# Mutations in a nanobody directed at a Peptostreptococcus DUF1858 domain-containing protein

Target, the DUF1858 domain-containing protein: MSNLKSEEVFLESRSGIRLDTPVRELFEKFSYLKEYLVMVNPKFNQLKSMASIGGLDKMTVSDLADLGNMPAESIIYMMESRISED

Starting nanobody (VHH): QLQLQESGPGLVKPSETLSLTCTVSGGSVSEGNNFWGWIRQPPGKGLEWIGDIPSDGETFYNPSLENRVTISVDTSKNQFSLKLSSVTAADTAVYYCARYRRARSPGRVRHVRGQGTLVTVSS

Co-folded model of the target and the binder:
């Protein structure tokens, strides 16, 4: 009797993370996320060298997705998953 | 329109392998600019990312699950699948398959998600 179908849904982030959320803000609030991203995808090792030269100052979540060649939705889901473990 | 339907056993014994399939209709698993993924929601908890497989490129998995997870695609059946080995009660959850497209304009994002299927690991 269920009328269940797949559906287009808005991504919901309990921490309020959006595509335009500054990365600096996220890493300051959740200091473990940078290393977590590296564990997921080695391309994110670049974040460490970029941080040392101020390269993160204007970076957003959307830029993280581009850097890792991953969907922004997955980036947000993985970060929320790690945050919820605390 | 694109439709995703999860299928597989609802009950899995501890130490065995959880195996789910997502059937795609109204689109092709091989079409470019798509990522095919799995997420889950344990009872009373938030959504947990499992992993993604793109139509081209590298597959990525949650590090806490990496050594137990495999996501694969069967283009002949227009399906993608999840295998999670060595399950425990902690793996009991509603499992969803999803389709993401490459990043677009800022703002809220939308993706296609299946209705979800409960998998219980009996202990």
């Amino acid at each position: 009797m269920s009328n269940l179908k797949s559906e287009e849904v808005f991504l919901e982030s309990r921490s309020g993370i959006r595509l335009d959320t500054p990365v600096r803000e996220l890493f300051e609030k959740f200091s473990y996320l940078k290393e977590y991203l590296v564990m997921v995808n080695p391309k994110f090792n670049q974040l460490k060298s970029m941080a040392s030269i101020g390269g993160l100052d204007k970076m957003t979540v959307s830029d993280l997705a581009d850097l890792g060649n991953m969907p922004a939705e997955s980036i947000i889901y993985m970060m929320e998953s790690r945050i919820s473990e605390d | 329109q694109l439709q995703l339907q999860e299928s597989g056993p609802g009950l899995v014994k501890p130490s065995e392998t959880l195996s789910l399939t997502c059937t795609v209709s109204g689109g092709s698993v091989s079409e470019g600019n798509n990522f095919w993924g799995w997420i889950r929601q344990p009872p009373g908890k938030g959504l947990e990312w499992i992993g993604d497989i793109p139509s081209d490129g590298e597959t990525f998995y949650n590090p806490s699950l990496e050594n137990r997870v495999t996501i694969s695609v069967d283009t002949s059946k227009n399906q993608f699948s999840l295998k999670l080995s060595s399950v425990t009660a902690a793996d009991t959850a509603v499992y969803y398959c999803a389709r993401y497209r490459r990043a677009r304009s800022p703002g809220r994002v939308r993706h296609v998600r299946g209705q979800g299927t409960l998998v219980t690991v009996s202990s």

Residues were numbered sequentially along each chain, without an antibody scheme. The site had two parts. The binder's CDR3 paired, backbone to backbone, with the target strand around Val9, while framework and CDR side chains covered a neighboring helix-and-loop surface that included target Val40, Met70, Pro71, Ser74 and Tyr77. All structures and binding outcomes were predictions, with no experimental measurements behind them. Each candidate was built from the template, the best design up to that point.

## Phe60His + Arg104Ser

Phe60His + Arg104Ser was predicted to be an improvement. In CDR2, His60 kept phenylalanine's packing against target Asn41 and Met70 and added a hydrogen bond to Asn41. In CDR3, Arg104 had only grazed target Leu19, whereas Ser104 made a backbone hydrogen bond with target Asp66. Either mutation may have helped, and both entered the template.

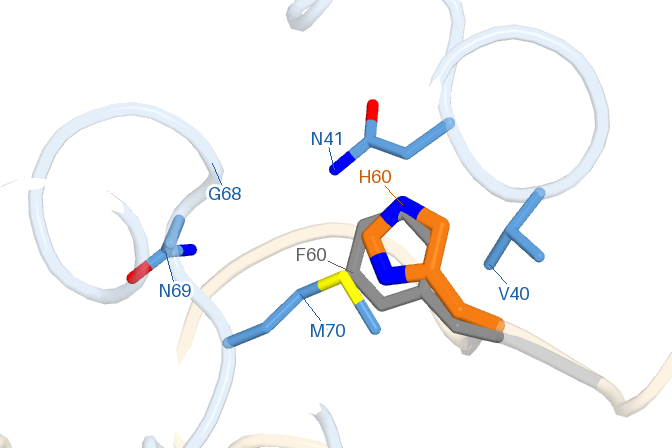
Phe60His near target Asn41 and Met70, with the old side chain gray, the new one orange and target residues blue. The close-ups each come from a single predicted structure, whose polar contacts are dashed; some don't hold up in repeat predictions, and the text doesn't count them.

## Asp52Glu

Against the template, Asp52Glu was predicted to leave the nanobody a poorer binder. Both acids at this CDR2 position lay against target Pro71 and hydrogen-bonded to Ser74, so the local contacts did not explain the decline. The extra methylene may have shifted the loop, since binder Asp56 lost its backbone bond to target Asn69.

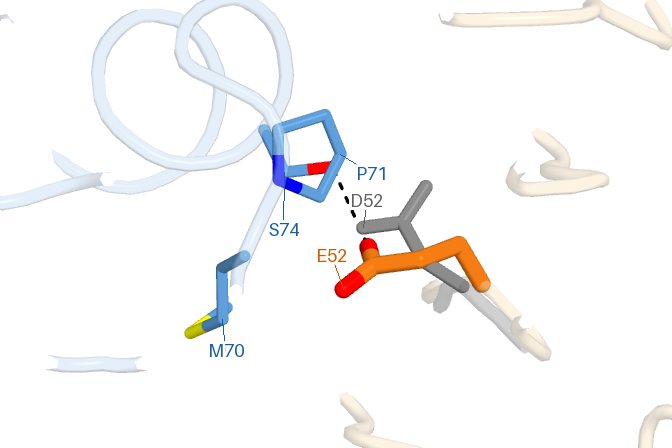
Asp52Glu beside target Met70, Pro71 and Ser74.

## Tyr100Trp + Ala103Arg

The computed result of Tyr100Trp + Ala103Arg was poorer binding. In CDR3, tryptophan retained tyrosine's contacts with target Pro71, Glu73 and Tyr77, but arginine gave up alanine's contact with target Ser62. Binder Trp49 also parted from target Ser74. The bulk of either new side chain could have been responsible.

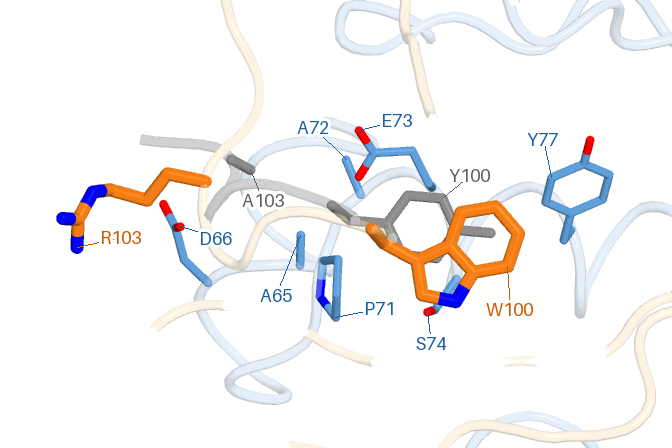
Tyr100Trp + Ala103Arg with target Asp66, Pro71, Glu73 and Tyr77.

## Asp52Lys + Val109Lys

Built from the template, the Asp52Lys + Val109Lys candidate was modelled as a far weaker binder. It docked differently, with Lys52 trading target Pro71 and Ser74 for hydrogen bonds to Tyr36 and Ser81 and a salt bridge with Glu85. CDR3 residue 109, previously against target Glu8, merely brushed Met39. One or both lysines probably disfavored the original arrangement.

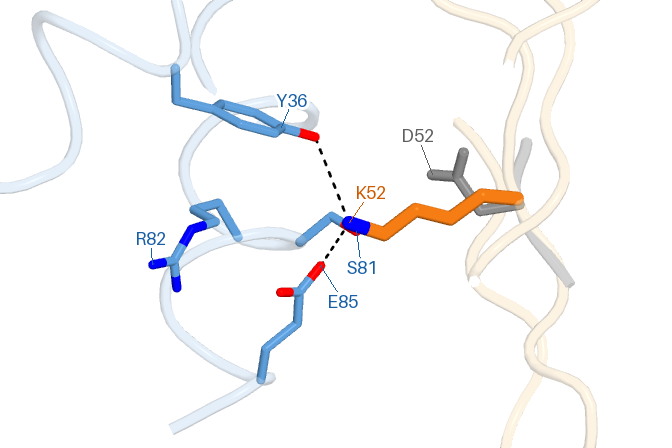
Asp52Lys near target Tyr36, Ser81 and Glu85, with the old binder overlaid on the new pose.

## Asp52Ser + Ser104Asp

Predicted affinity following Asp52Ser + Ser104Asp turned out much lower. Ser52 scarcely reached target Pro71 and Ser74 and lacked aspartate's hydrogen bond, while Asp104 lost the backbone bond to target Asp66. Serine was plausibly too short at 52, and the new carboxylate at 104 may have been repelled by target acids.

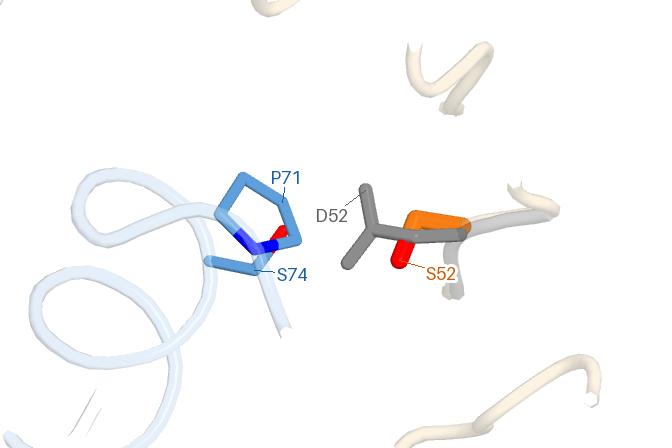
Asp52Ser beside target Pro71 and Ser74.

## Asp56Pro + Arg110Lys

Asp56Pro + Arg110Lys was of interest because it impaired modelled binding. Proline, which restricts the backbone and has no amide hydrogen, did not keep the CDR2 backbone bond to target Asn69. In CDR3, Arg110 had touched target Leu19 and paired with Glu73, whereas Lys110 lay against Phe10 and formed a salt bridge with Glu8. The two effects were not separated.

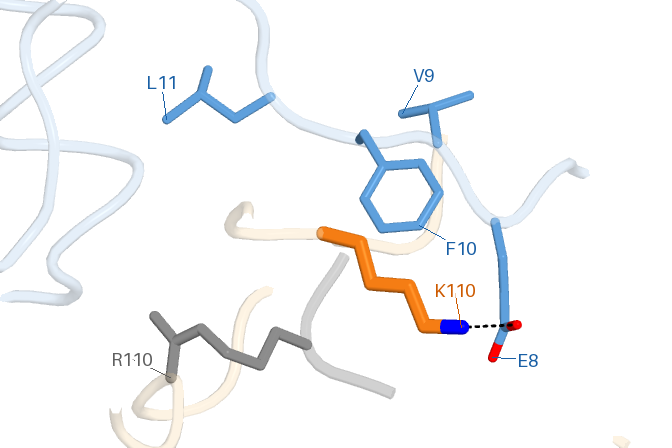
Arg110Lys near target Glu8 and Phe10, with the old binder overlaid on the new pose.

## Ala103Gly

Ala103Gly was predicted to make little difference, and the template was retained. Removing the methyl group ended the contact with target Ser62, suggesting that it contributed little or was offset by rearrangements elsewhere.

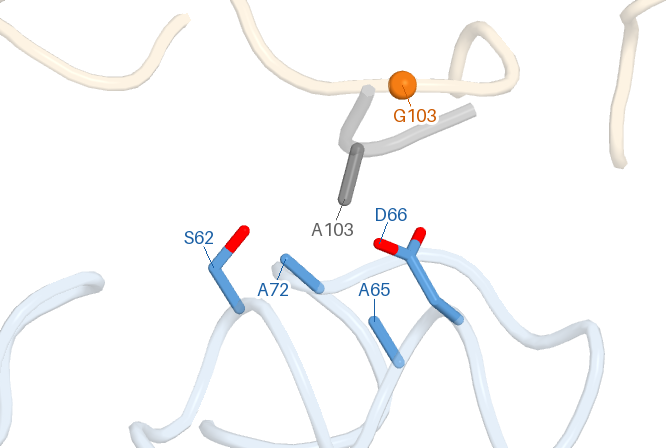
Ala103Gly with target Ser62, Ala65 and Asp66.

## Pro54Asp + His60Phe

Relative to the template, Pro54Asp + His60Phe was predicted to give a better binder. The restored Phe60 lay against target Asn41 and Met70 without histidine's hydrogen bond, and CDR2 residue 54 made no stable target contact before or after. Elsewhere, binder Trp49 and Val109 gained backbone bonds to target Ser81 and Leu11, respectively. Replacing proline may have relaxed CDR2, but direct contacts did not explain the gain. Both mutations were carried forward.

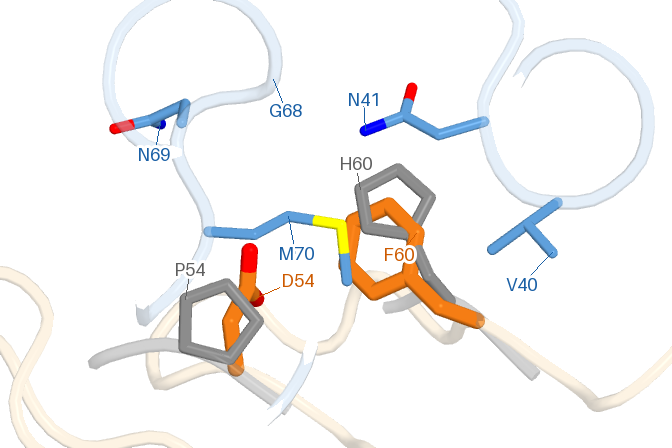
Pro54Asp + His60Phe with target Asn41, Asn69 and Met70.

## Val112Asn

The computed result of Val112Asn was essentially unaffected binding. Both CDR3 side chains only skimmed target Glu7 and Glu8, so polarity probably mattered little there. The mutation was not adopted.

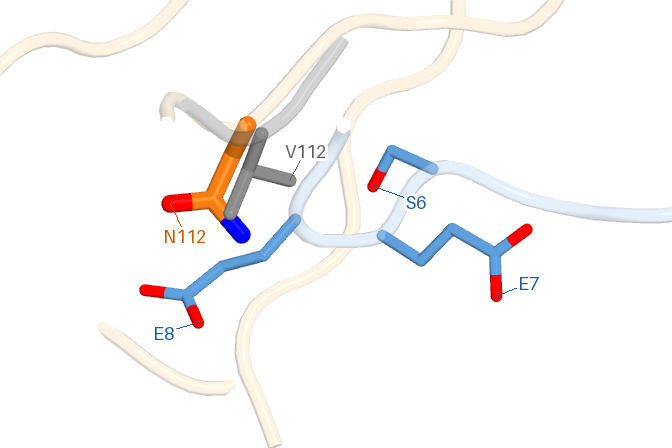
Val112Asn beside target Ser6, Glu7 and Glu8.

## Arg102Ile + Arg108Trp

The Arg102Ile + Arg108Trp candidate was modelled as neither clearly stronger nor weaker than the template, which was kept. In CDR3, Ile102 lost arginine's hydrogen bond to target Asn69 but rested against Asn69 and Pro71. Trp108 covered target Phe10 as arginine had. Nonpolar packing may have compensated for the missing bond.

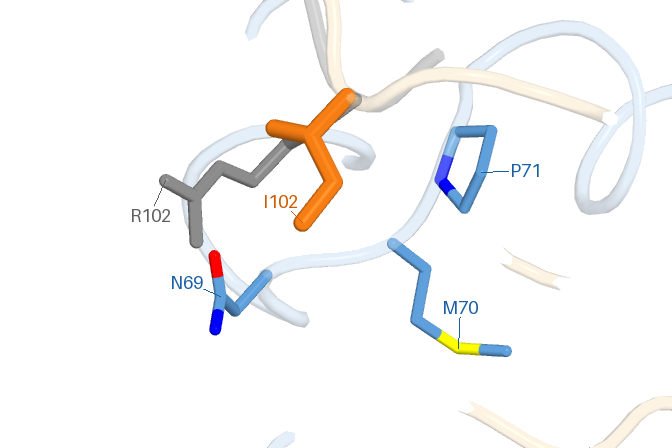
Arg102Ile with target Asn69, Met70 and Pro71.

## Tyr61Arg

Expected affinity following Tyr61Arg was about the same, and the template stood. Both side chains at this CDR2 position had only marginal contact with target Val40, which probably explained the tolerance of an added charge.

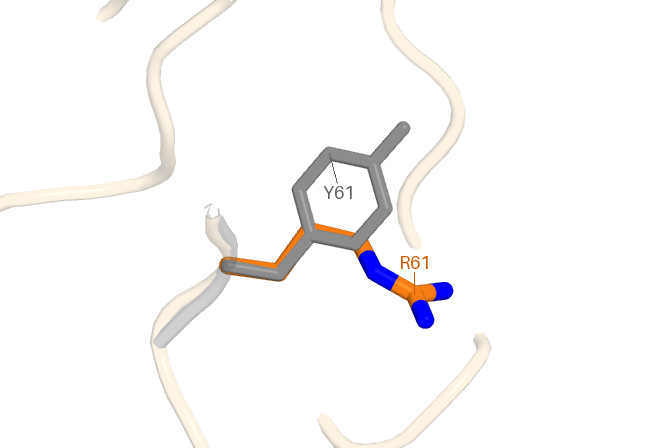
Tyr61Arg, with no target residue near enough to be drawn.

## Tyr100Leu

Tyr100Leu was informative because it severely impaired predicted binding. Leucine still met target Pro71 and Glu73 but no longer reached Tyr77, and binder His111 lost contact with target Leu11. A broad aromatic ring appeared necessary to span this patch.

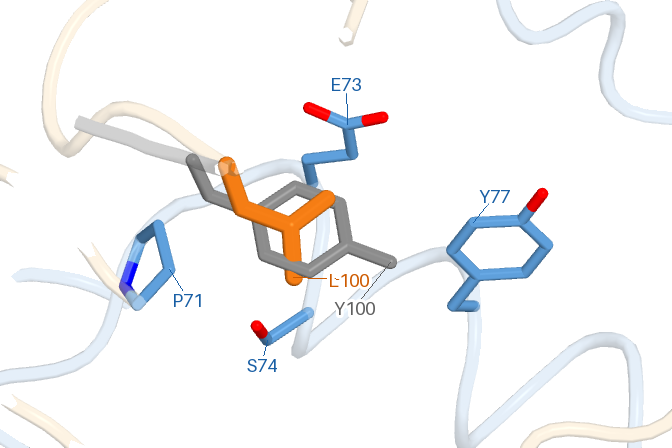
Tyr100Leu with target Pro71, Glu73 and Tyr77.

## Arg102Gln + His111Asn

Arg102Gln + His111Asn was a predicted setback. In CDR3, His111 had nestled among target Val9, Leu11 and Tyr77 and hydrogen-bonded to Tyr77. Asn111 kept the backbone bond to Val9 but turned its side chain to Glu73, while Gln102 exchanged target Asn69 for Met70. Losing the ring that bridged strand and helix was a plausible cause, though it was not tested alone.

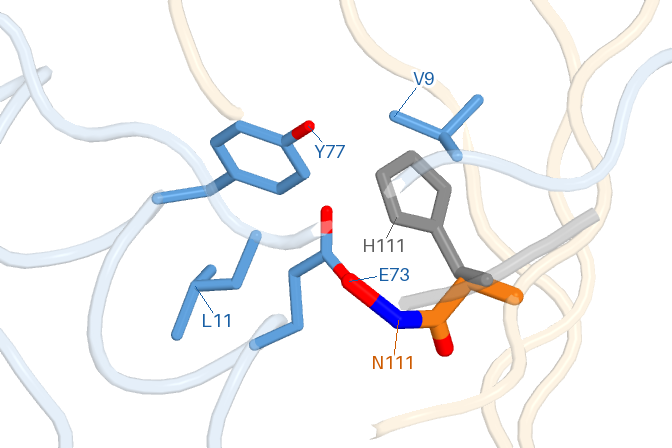
His111Asn with target Val9, Leu11, Glu73 and Tyr77.

## Ser104Met

Against the template, Ser104Met was predicted to leave binding roughly unchanged and was not adopted. In this template the serine hydrogen-bonded to target Glu73, whereas methionine found no stable partner. That bond therefore seemed dispensable.

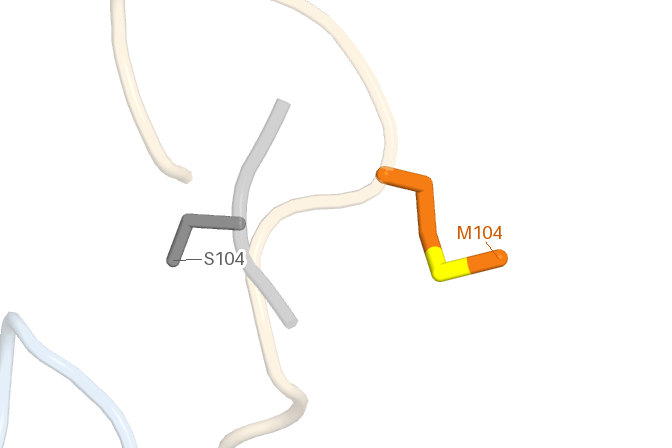
Ser104Met, with the old binder overlaid on the new pose and no target residue near enough to be drawn.

## Phe35Trp

The computed result of Phe35Trp was improved binding. Both rings at this CDR1 position sat against target Met70 and Pro71, but the larger indole may have covered them more fully. Binder Arg102 also gained a salt bridge with target Asp66 and contact with Met70, a possible indirect benefit. This candidate became the template.

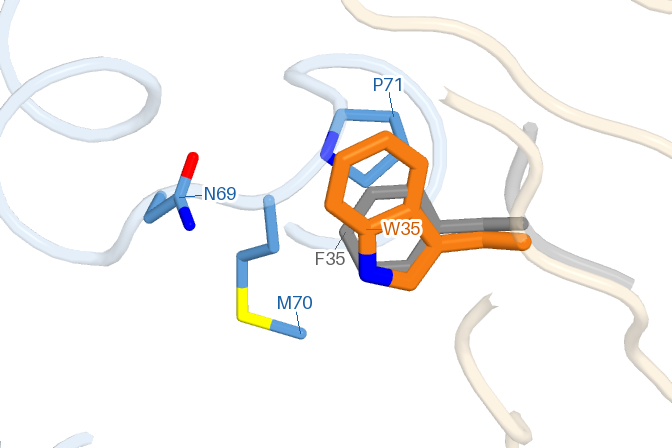
Phe35Trp beside target Asn69, Met70 and Pro71.

## Tyr100Asn + Arg110Met

Built from the template, Tyr100Asn + Arg110Met was modelled as a much weaker binder. Asn100 gained a hydrogen bond to target Ser74 but lost Tyr77, as leucine had. Met110 gave up arginine's salt bridge with target Glu8 and its packing against Phe10. Both parts of the site lost contacts, so both mutations may have contributed.

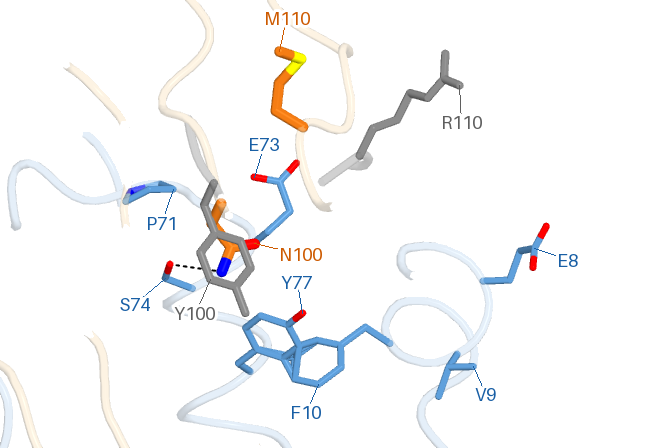
Tyr100Asn + Arg110Met with target Glu8, Phe10, Ser74 and Tyr77.

## Phe60Leu + Val109Ala

Predicted affinity following Phe60Leu + Val109Ala turned out lower. Leu60 still touched target Asn41 and Met70, and Ala109 kept the backbone bond to target Leu11 and contacts with Leu19 and Glu73. These partners did not explain the decline, although smaller side chains may have buried less surface. Binder Arg102 also lost its packing against target Asn69 and Met70.

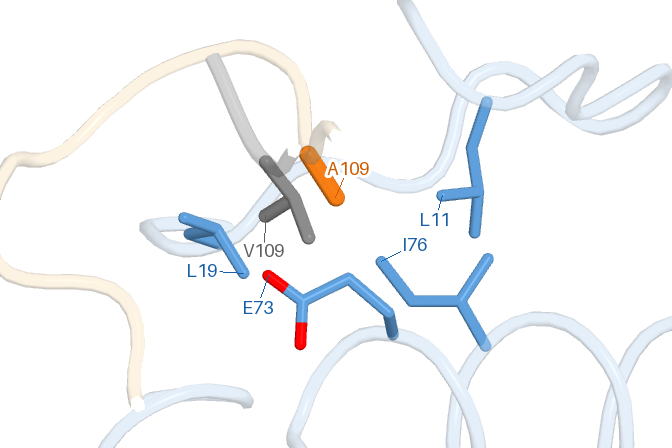
Val109Ala with target Leu11, Leu19 and Glu73.

## Phe35Trp + Pro54Asp + Arg104Ser

Best design of the series: QLQLQESGPGLVKPSETLSLTCTVSGGSVSEGNNWWGWIRQPPGKGLEWIGDIDSDGETFYNPSLENRVTISVDTSKNQFSLKLSSVTAADTAVYYCARYRRASSPGRVRHVRGQGTLVTVSS

This design differed from the start by these three mutations, position 60 having returned to phenylalanine, and was predicted to bind far better, with a confidently modelled interface.

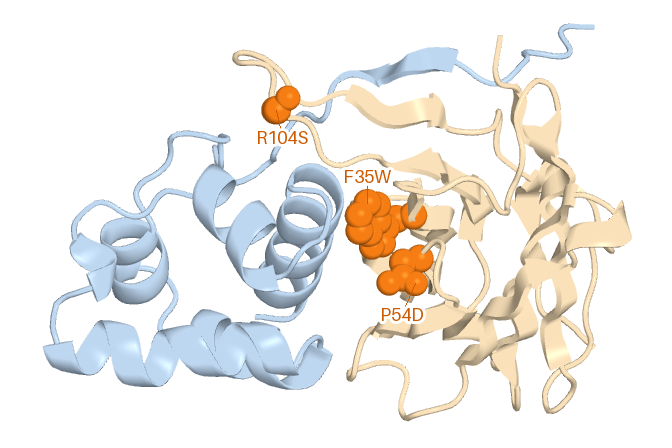
The final complex, with the target pale blue, the binder pale orange and side chains differing from the start as orange spheres.

On the helix-and-loop surface, the predictions favored aromatic binder residues: Tyr100 spanning target Pro71 to Tyr77, Trp35 over target Met70 and Pro71, and phenylalanine or histidine at 60 beside target Asn41. Binder Asp52, bonded to target Ser74, was preferred even to glutamate. Framework Trp49 and Pro63 supplied further packing but were never varied.

Along the strand, the favored designs combined backbone pairing with binder Val109 near target Leu19, Arg110 opposite target Glu8 and His111 against target Tyr77, although these positions were only mutated alongside others. Binder positions 61, 102, 108 and 112 tolerated substitution, as did 103 with glycine and 104 with methionine. The predictions argued most strongly against nonaromatic residues at 100 and against combinations that removed or reversed the charge at 52.